# Editing a nanobody against a DUF4920 domain-containing protein

The target is a DUF4920 domain-containing protein from an Acidobacteriota bacterium.

Target sequence: MPTRLLLALALALSSLAAEESWTGLLTDAMCARQDQSVHPVSCMIGCAKGGFGLVLENGRFLKFDPAGNEKALAALKATSKEKQVEATVKGSLAGETIAVTALELK

Starting nanobody: QVQLQESGGGLVQAGGSLRLSCAASERLSRFVSMGWFRQAPGREREFLAQIDIKDGKTYYAESVKDRTTISRDNAKNTVYLEMNNLNADDTGIYFCAAFKRSKGSSLGFKTYWGQGTQVTVSS

Nothing here is measured in a lab: the structures are predicted, and each effect is judged by how the prediction model rates the interface.

## CDR2 and CDR3 side chains

The first mutant changes binder aspartate 52 to glutamate (numbering runs sequentially along each chain), and it scores below the reference, the best design so far. In CDR2, Asp52 hydrogen-bonds to target Asn58 and rests against it. Glu52 does the same, but binder Phe109 loses touch with Asn58. Since the charge is unchanged, the extra length may be what fits poorly. The starting design remains the reference.

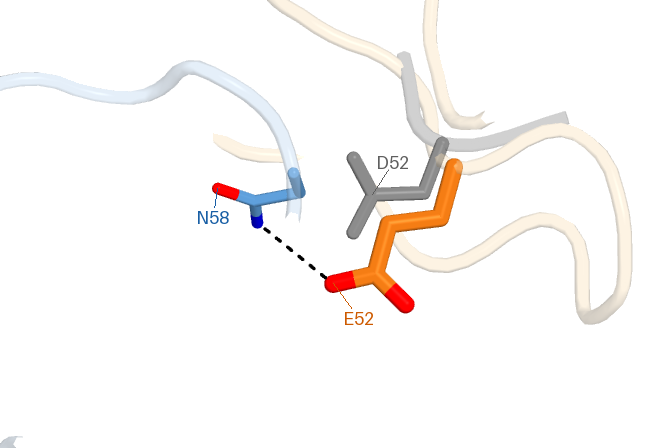
Aspartate 52 to glutamate beside target Asn58, with the old side chain in gray, the new one in orange and the target in blue. Dashes in these pictures mark polar contacts in a single prediction; the text follows the consensus of the predictions, so the two can differ.

Serine 102 to arginine, in CDR3, scores level with the reference. Ser102 only grazes target Asp35 and Ser37, whereas the long, positive arginine lies against Asp35 and forms a salt bridge with it. Elsewhere, binder Phe99 meets target Gly59, and binder Ser105 loses its hydrogen bond to target Gln84. The gains and the loss may cancel, and the edit is dropped.

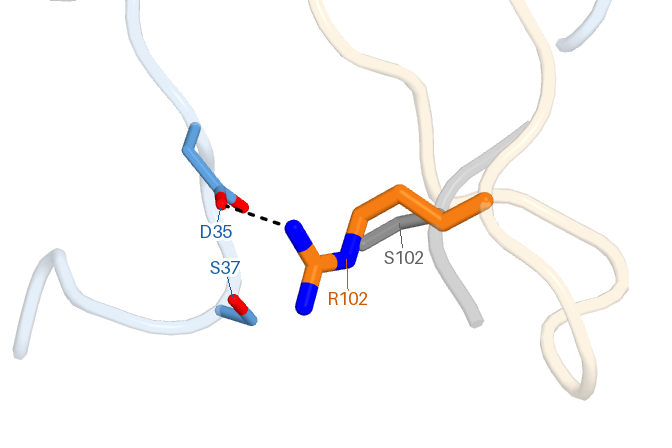
Serine 102 to arginine, with target Asp35 and Ser37.

Changing serine 106 to alanine, also in CDR3, makes no real difference. The serine's faint contact with target Glu86 disappears, and binder Phe109 draws away from target Leu56, Glu57 and Asn58. The hydroxyl seems to contribute little in this design, but removing it brings no benefit, so Ser106 stays.

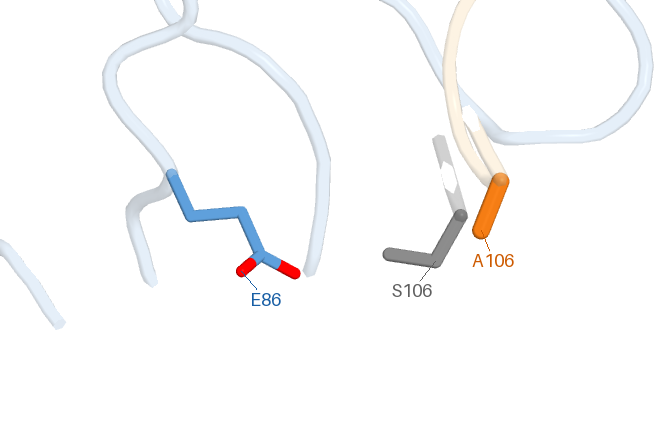
Serine 106 to alanine, with target Glu86.

The mutant with phenylalanine 109 to tryptophan scores about the same as the reference. Phe109, in CDR3, lies along the target stretch from Val55 to Gly59. The bulkier tryptophan touches only Glu57, while binder Tyr59 gains a hydrogen bond to target Asn58, which may offset the lost packing. Phe109 is retained.

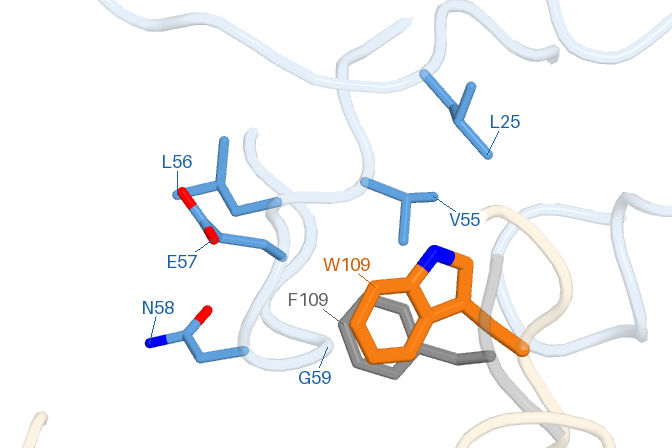
Phenylalanine 109 to tryptophan, with target Leu25 and the stretch from Val55 to Gly59.

Tyrosine 59 to glutamate, in CDR2, scores far below the reference and is discarded. The tyrosine ring rests against target Arg60. A glutamate could in principle pair with that arginine, but the mutant has no reliably predicted position on the target. A broad ring probably supports the arginine in a way that a flexible acid cannot.

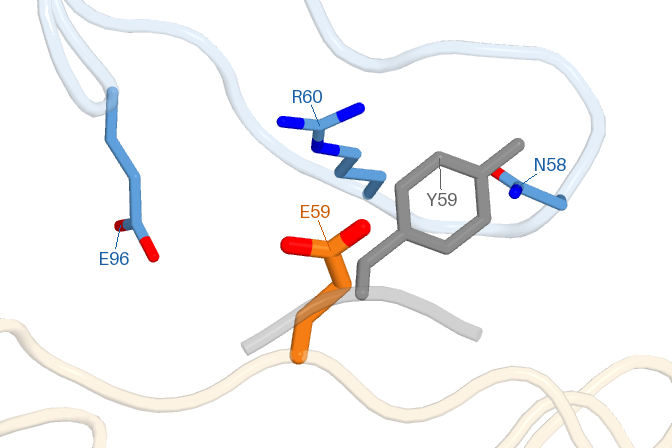
Tyrosine 59 to glutamate, with target Asn58, Arg60 and Glu96.

## The middle of CDR3 and the CDR2 face

With leucine 107 to lysine, the design scores on a par with the reference. Leu107, in CDR3, covers target Gly24, Leu25, Glu57 and Glu86. Lysine exchanges that packing for a salt bridge to Glu86, and binder Phe109 loses contact with target Leu56. The charge pair appears only to repay what is lost, so the edit is not kept.

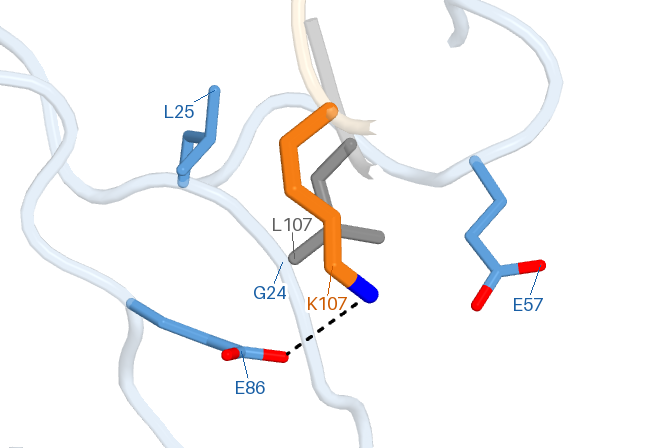
Leucine 107 to lysine, with target Gly24, Leu25, Glu57 and Glu86.

Aspartate 52 to asparagine scores below the reference. The neutral amide still hydrogen-bonds to target Asn58 but no longer sits snugly against it, and a new contact between binder Phe99 and target Gly59 does not compensate. Together with the glutamate mutant, this suggests that both the short reach and the carboxylate of Asp52 matter, and it stays.

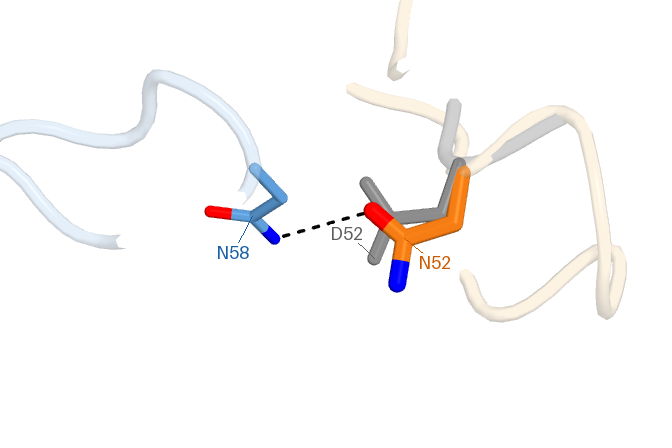
Aspartate 52 to asparagine, with target Asn58.

Changing glycine 108 to leucine gives a mutant that scores far above the reference. With no side chain, Gly108 merely brushes target Leu25 and Gln84. Leucine reaches out from CDR3 to settle against target Gln36, Ser37 and Gln84. Filling this space apparently outweighs the loss of the hydrogen bond from binder Ser105 to Gln84, and even polar residues offer carbon atoms for a leucine to lean on. This mutant becomes the reference.

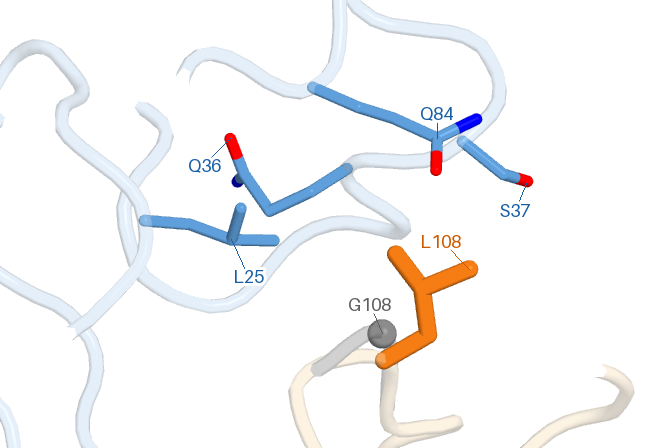
Glycine 108 to leucine, with target Leu25, Gln36, Ser37 and Gln84.

Glutamine 50 to asparagine, in CDR2, scores far below the new reference. Gln50 hydrogen-bonds to the backbone of target Asn58 and lies against target Arg60, while the mutant cannot be placed on the target with confidence. Asparagine has the same amide on a chain one carbon shorter, so the likely problem is reach, since a backbone partner has little freedom to move closer. Gln50 is retained.

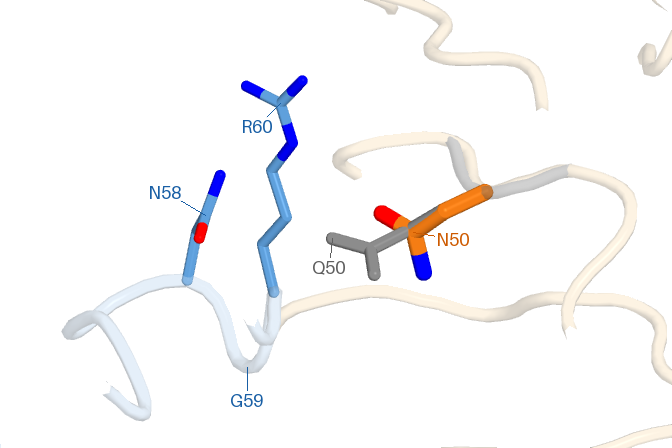
Glutamine 50 to asparagine, laid onto the earlier design's pose, with target Asn58, Gly59 and Arg60.

## Binder position 106, beside target Glu57

The edit of serine 106 to glycine scores below the reference and is dropped. In the Leu108 design, Ser106 lightly touches target Glu57, and glycine makes no lasting contact. So small a change in contacts hardly explains the result. Because alanine is tolerated in the starting design, the added flexibility of glycine is a more plausible cause than the missing hydroxyl.

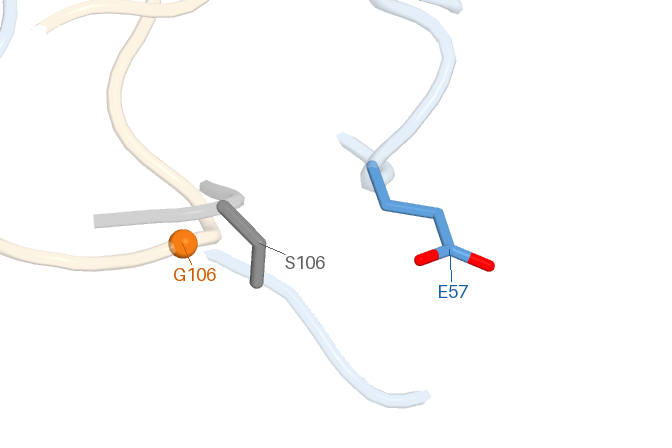
Serine 106 to glycine, with target Glu57.

Serine 106 to histidine scores even with the reference. Like serine, histidine only skims target Glu57. Binder Phe99 gains contact with target Gly59, while binder Gln50 comes away from target Arg60 and binder Phe109 from target Glu57 and Asn58. There seems to be room for a ring but no reward for it, and the reference stands.

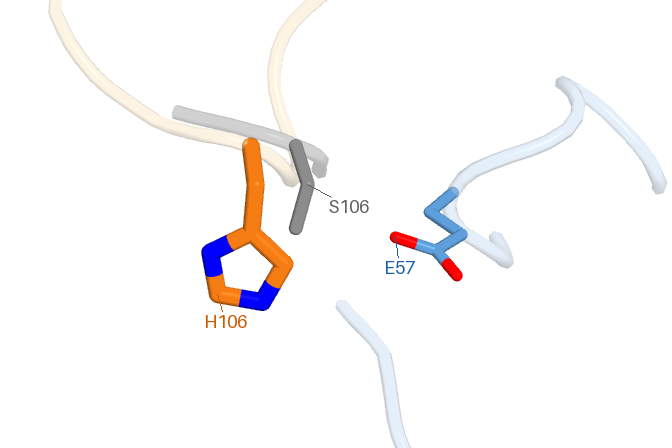
Serine 106 to histidine, with target Glu57.

For serine 106 to tyrosine, the result is essentially a tie. Where serine just reaches target Glu57, tyrosine lies against it and hydrogen-bonds to target Glu86. The backbone of binder Glu62 also gains a hydrogen bond to target Glu96. The added contacts bring no clear gain, perhaps because these polar groups are equally well served by water. Ser106 stays.

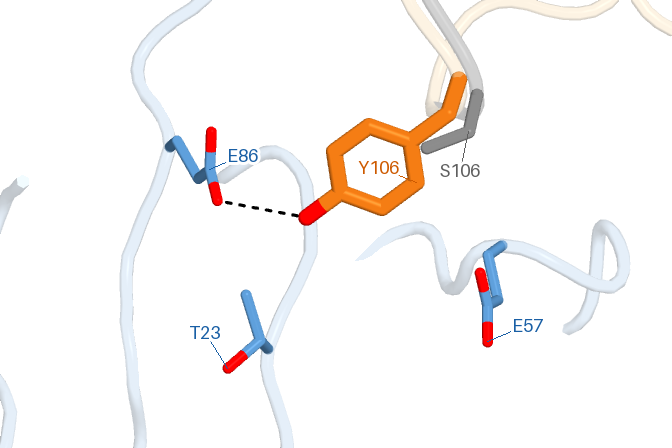
Serine 106 to tyrosine, with target Thr23, Glu57 and Glu86.

## Along CDR3 and across to CDR1 and CDR2

Lysine 100 to alanine, in CDR3, scores above the reference. Neither residue holds a contact with the target, so the effect looks indirect. Binder Ser106 now sits against target Glu57 and hydrogen-bonds to it, and binder Tyr59 gains a hydrogen bond to target Asn58. Removing the long, charged side chain may let the loops settle more closely. The reference now carries Ala100 and Leu108.

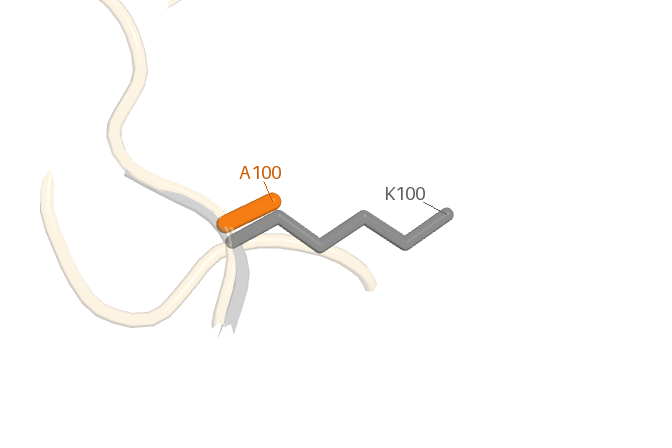
Lysine 100 to alanine, with no target residue near enough to be drawn.

The mutant with leucine 107 to tyrosine scores above that reference. Tyrosine keeps the leucine's contacts with target Gly24, Leu25, Leu56, Glu57 and Glu86 and extends them to Thr23, although Phe37 in the binder framework loses touch with target Arg33. This patch is mostly strand, and a broad, flat ring probably covers it better than a branched chain. Tyr107 joins Ala100 and Leu108 in the reference.

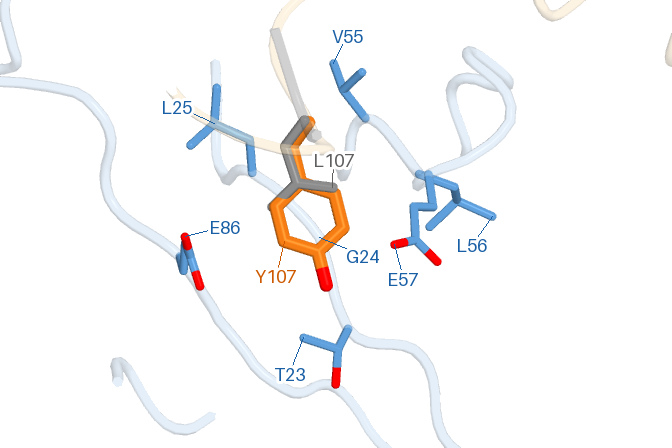
Leucine 107 to tyrosine, with target Thr23 to Leu25, Val55 to Glu57, and Glu86.

Changing threonine 111 to lysine, near the end of CDR3, scores far below the reference. Thr111 hydrogen-bonds to the backbone of target Arg33. Lysine bonds to the backbone of target Ala32 instead and lies against Arg33, while binder Phe99 loses Arg33 and binder Leu108 loses target Gln84. A long, positive side chain next to an arginine may both crowd and repel it. Thr111 is kept.

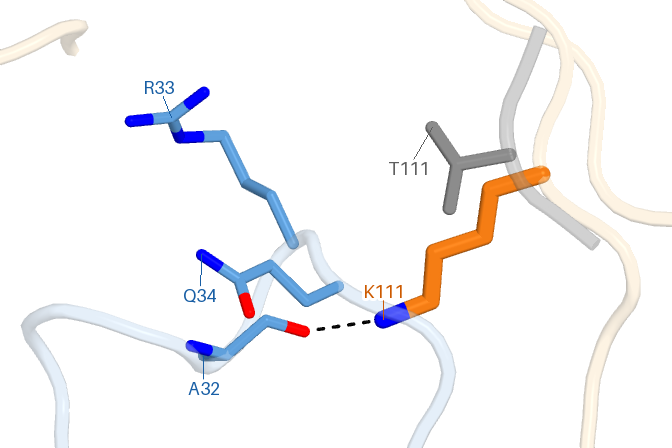
Threonine 111 to lysine, with target Ala32, Arg33 and Gln34.

Arginine 30 to serine, in CDR1, scores much like the reference. Neither side chain has a persistent contact with the target, and no contacts change elsewhere. The position appears to lie outside the interface, and the edit is not carried forward.

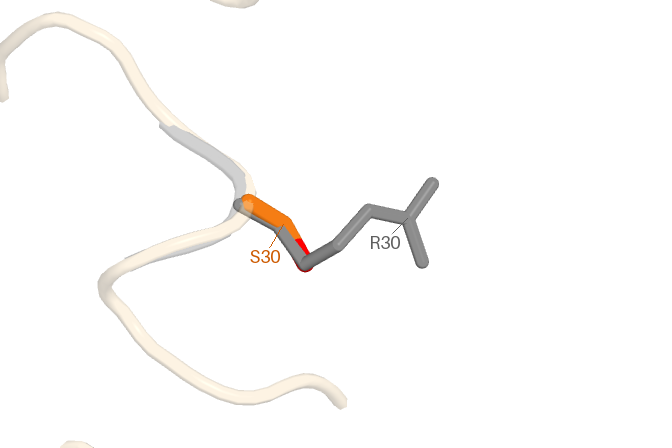
Arginine 30 to serine, with no target residue close enough to appear.

With tyrosine 107 to arginine, the mutant scores far below the reference. Arginine hydrogen-bonds to the backbone of target Thr23, but of the ring's wide footprint it keeps packing only against Leu25. Binder Phe37 regains target Arg33, to little avail. Lysine matches leucine here in the starting design, so lost coverage is a likelier cause than positive charge alone, and arginine also lacks the lysine's salt bridge to target Glu86. Tyr107 stays.

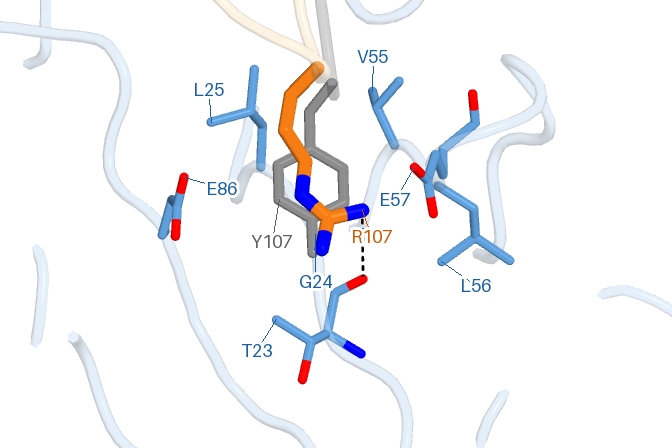
Tyrosine 107 to arginine, with target Thr23 to Leu25, Val55 to Glu57, and Glu86.

Aspartate 52 to arginine scores far below the reference and is set aside. Asp52 fits against target Asn58 and hydrogen-bonds to it, whereas the arginine mutant yields no trustworthy arrangement of the complex. The edit both lengthens the side chain and reverses its charge, so the result agrees with the inferred preference for a short acid here.

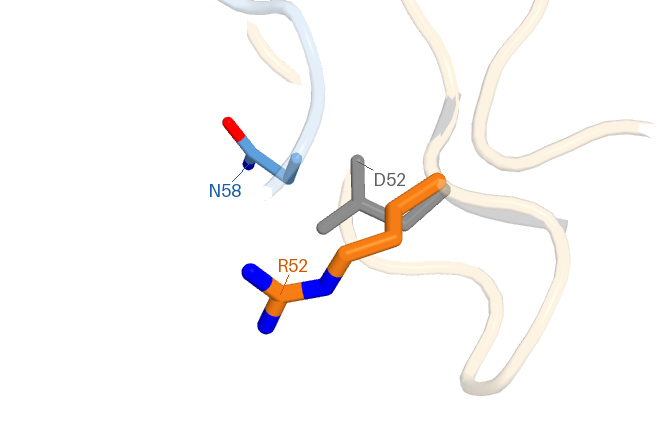
Aspartate 52 to arginine, laid onto the earlier design's pose, with target Asn58.

## The whole interface

The best design combines glycine 108 to leucine, lysine 100 to alanine and leucine 107 to tyrosine, all in CDR3. It scores far above the starting nanobody, and its interface is predicted with confidence.

Final nanobody: QVQLQESGGGLVQAGGSLRLSCAASERLSRFVSMGWFRQAPGREREFLAQIDIKDGKTYYAESVKDRTTISRDNAKNTVYLEMNNLNADDTGIYFCAAFARSKGSSYLFKTYWGQGTQVTVSS

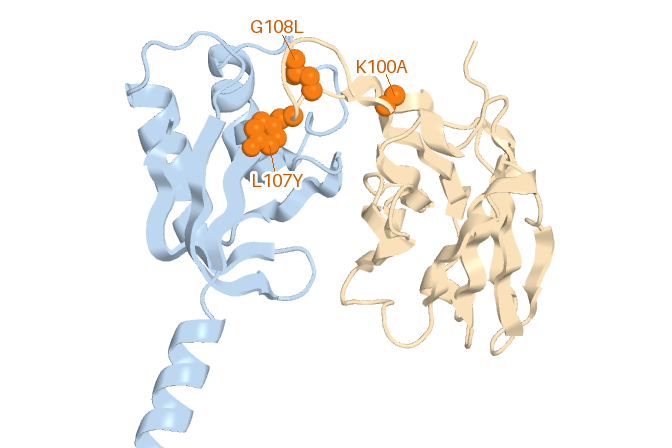
The final complex, with the target in pale blue, the binder in pale orange and the side chains that differ from the start as orange spheres.

The predictions favor a closely fitted polar network around target Asn58. Binder Ser33 and Gln50 hydrogen-bond to its backbone, Asp52 and Tyr59 also bond to this residue, and Val32 rests against it. Position 50 appears to need the reach of glutamine, position 52 a short acid, and position 59 a ring against target Arg60.

Beside that network, they favor broad packing from CDR3. This means an aromatic side chain at binder position 107 over target Thr23 to Leu25 and Glu86, a leucine at 108 against target Gln36, Ser37 and Gln84, and a ring at 109 along target Val55 to Gly59, where tryptophan offers no advantage over phenylalanine. Around target Arg33, they favor the compact, hydrogen-bonding Thr111, accompanied by binder Phe99 and Trp113. Alanine is preferred to lysine at binder position 100, although it makes no steady contact itself, and position 106 accepts both small side chains and rings.

The changes to avoid in the binder are shortening Gln50, lengthening Asp52 or altering its charge, replacing Tyr59 with an acid, and placing glycine at 106, arginine at 107 or lysine at 111. New salt bridges to target Asp35 or Glu86 leave predicted binding about where it was. The predictions instead favor covering more of the target with CDR3 while preserving the hydrogen bonds around target Asn58.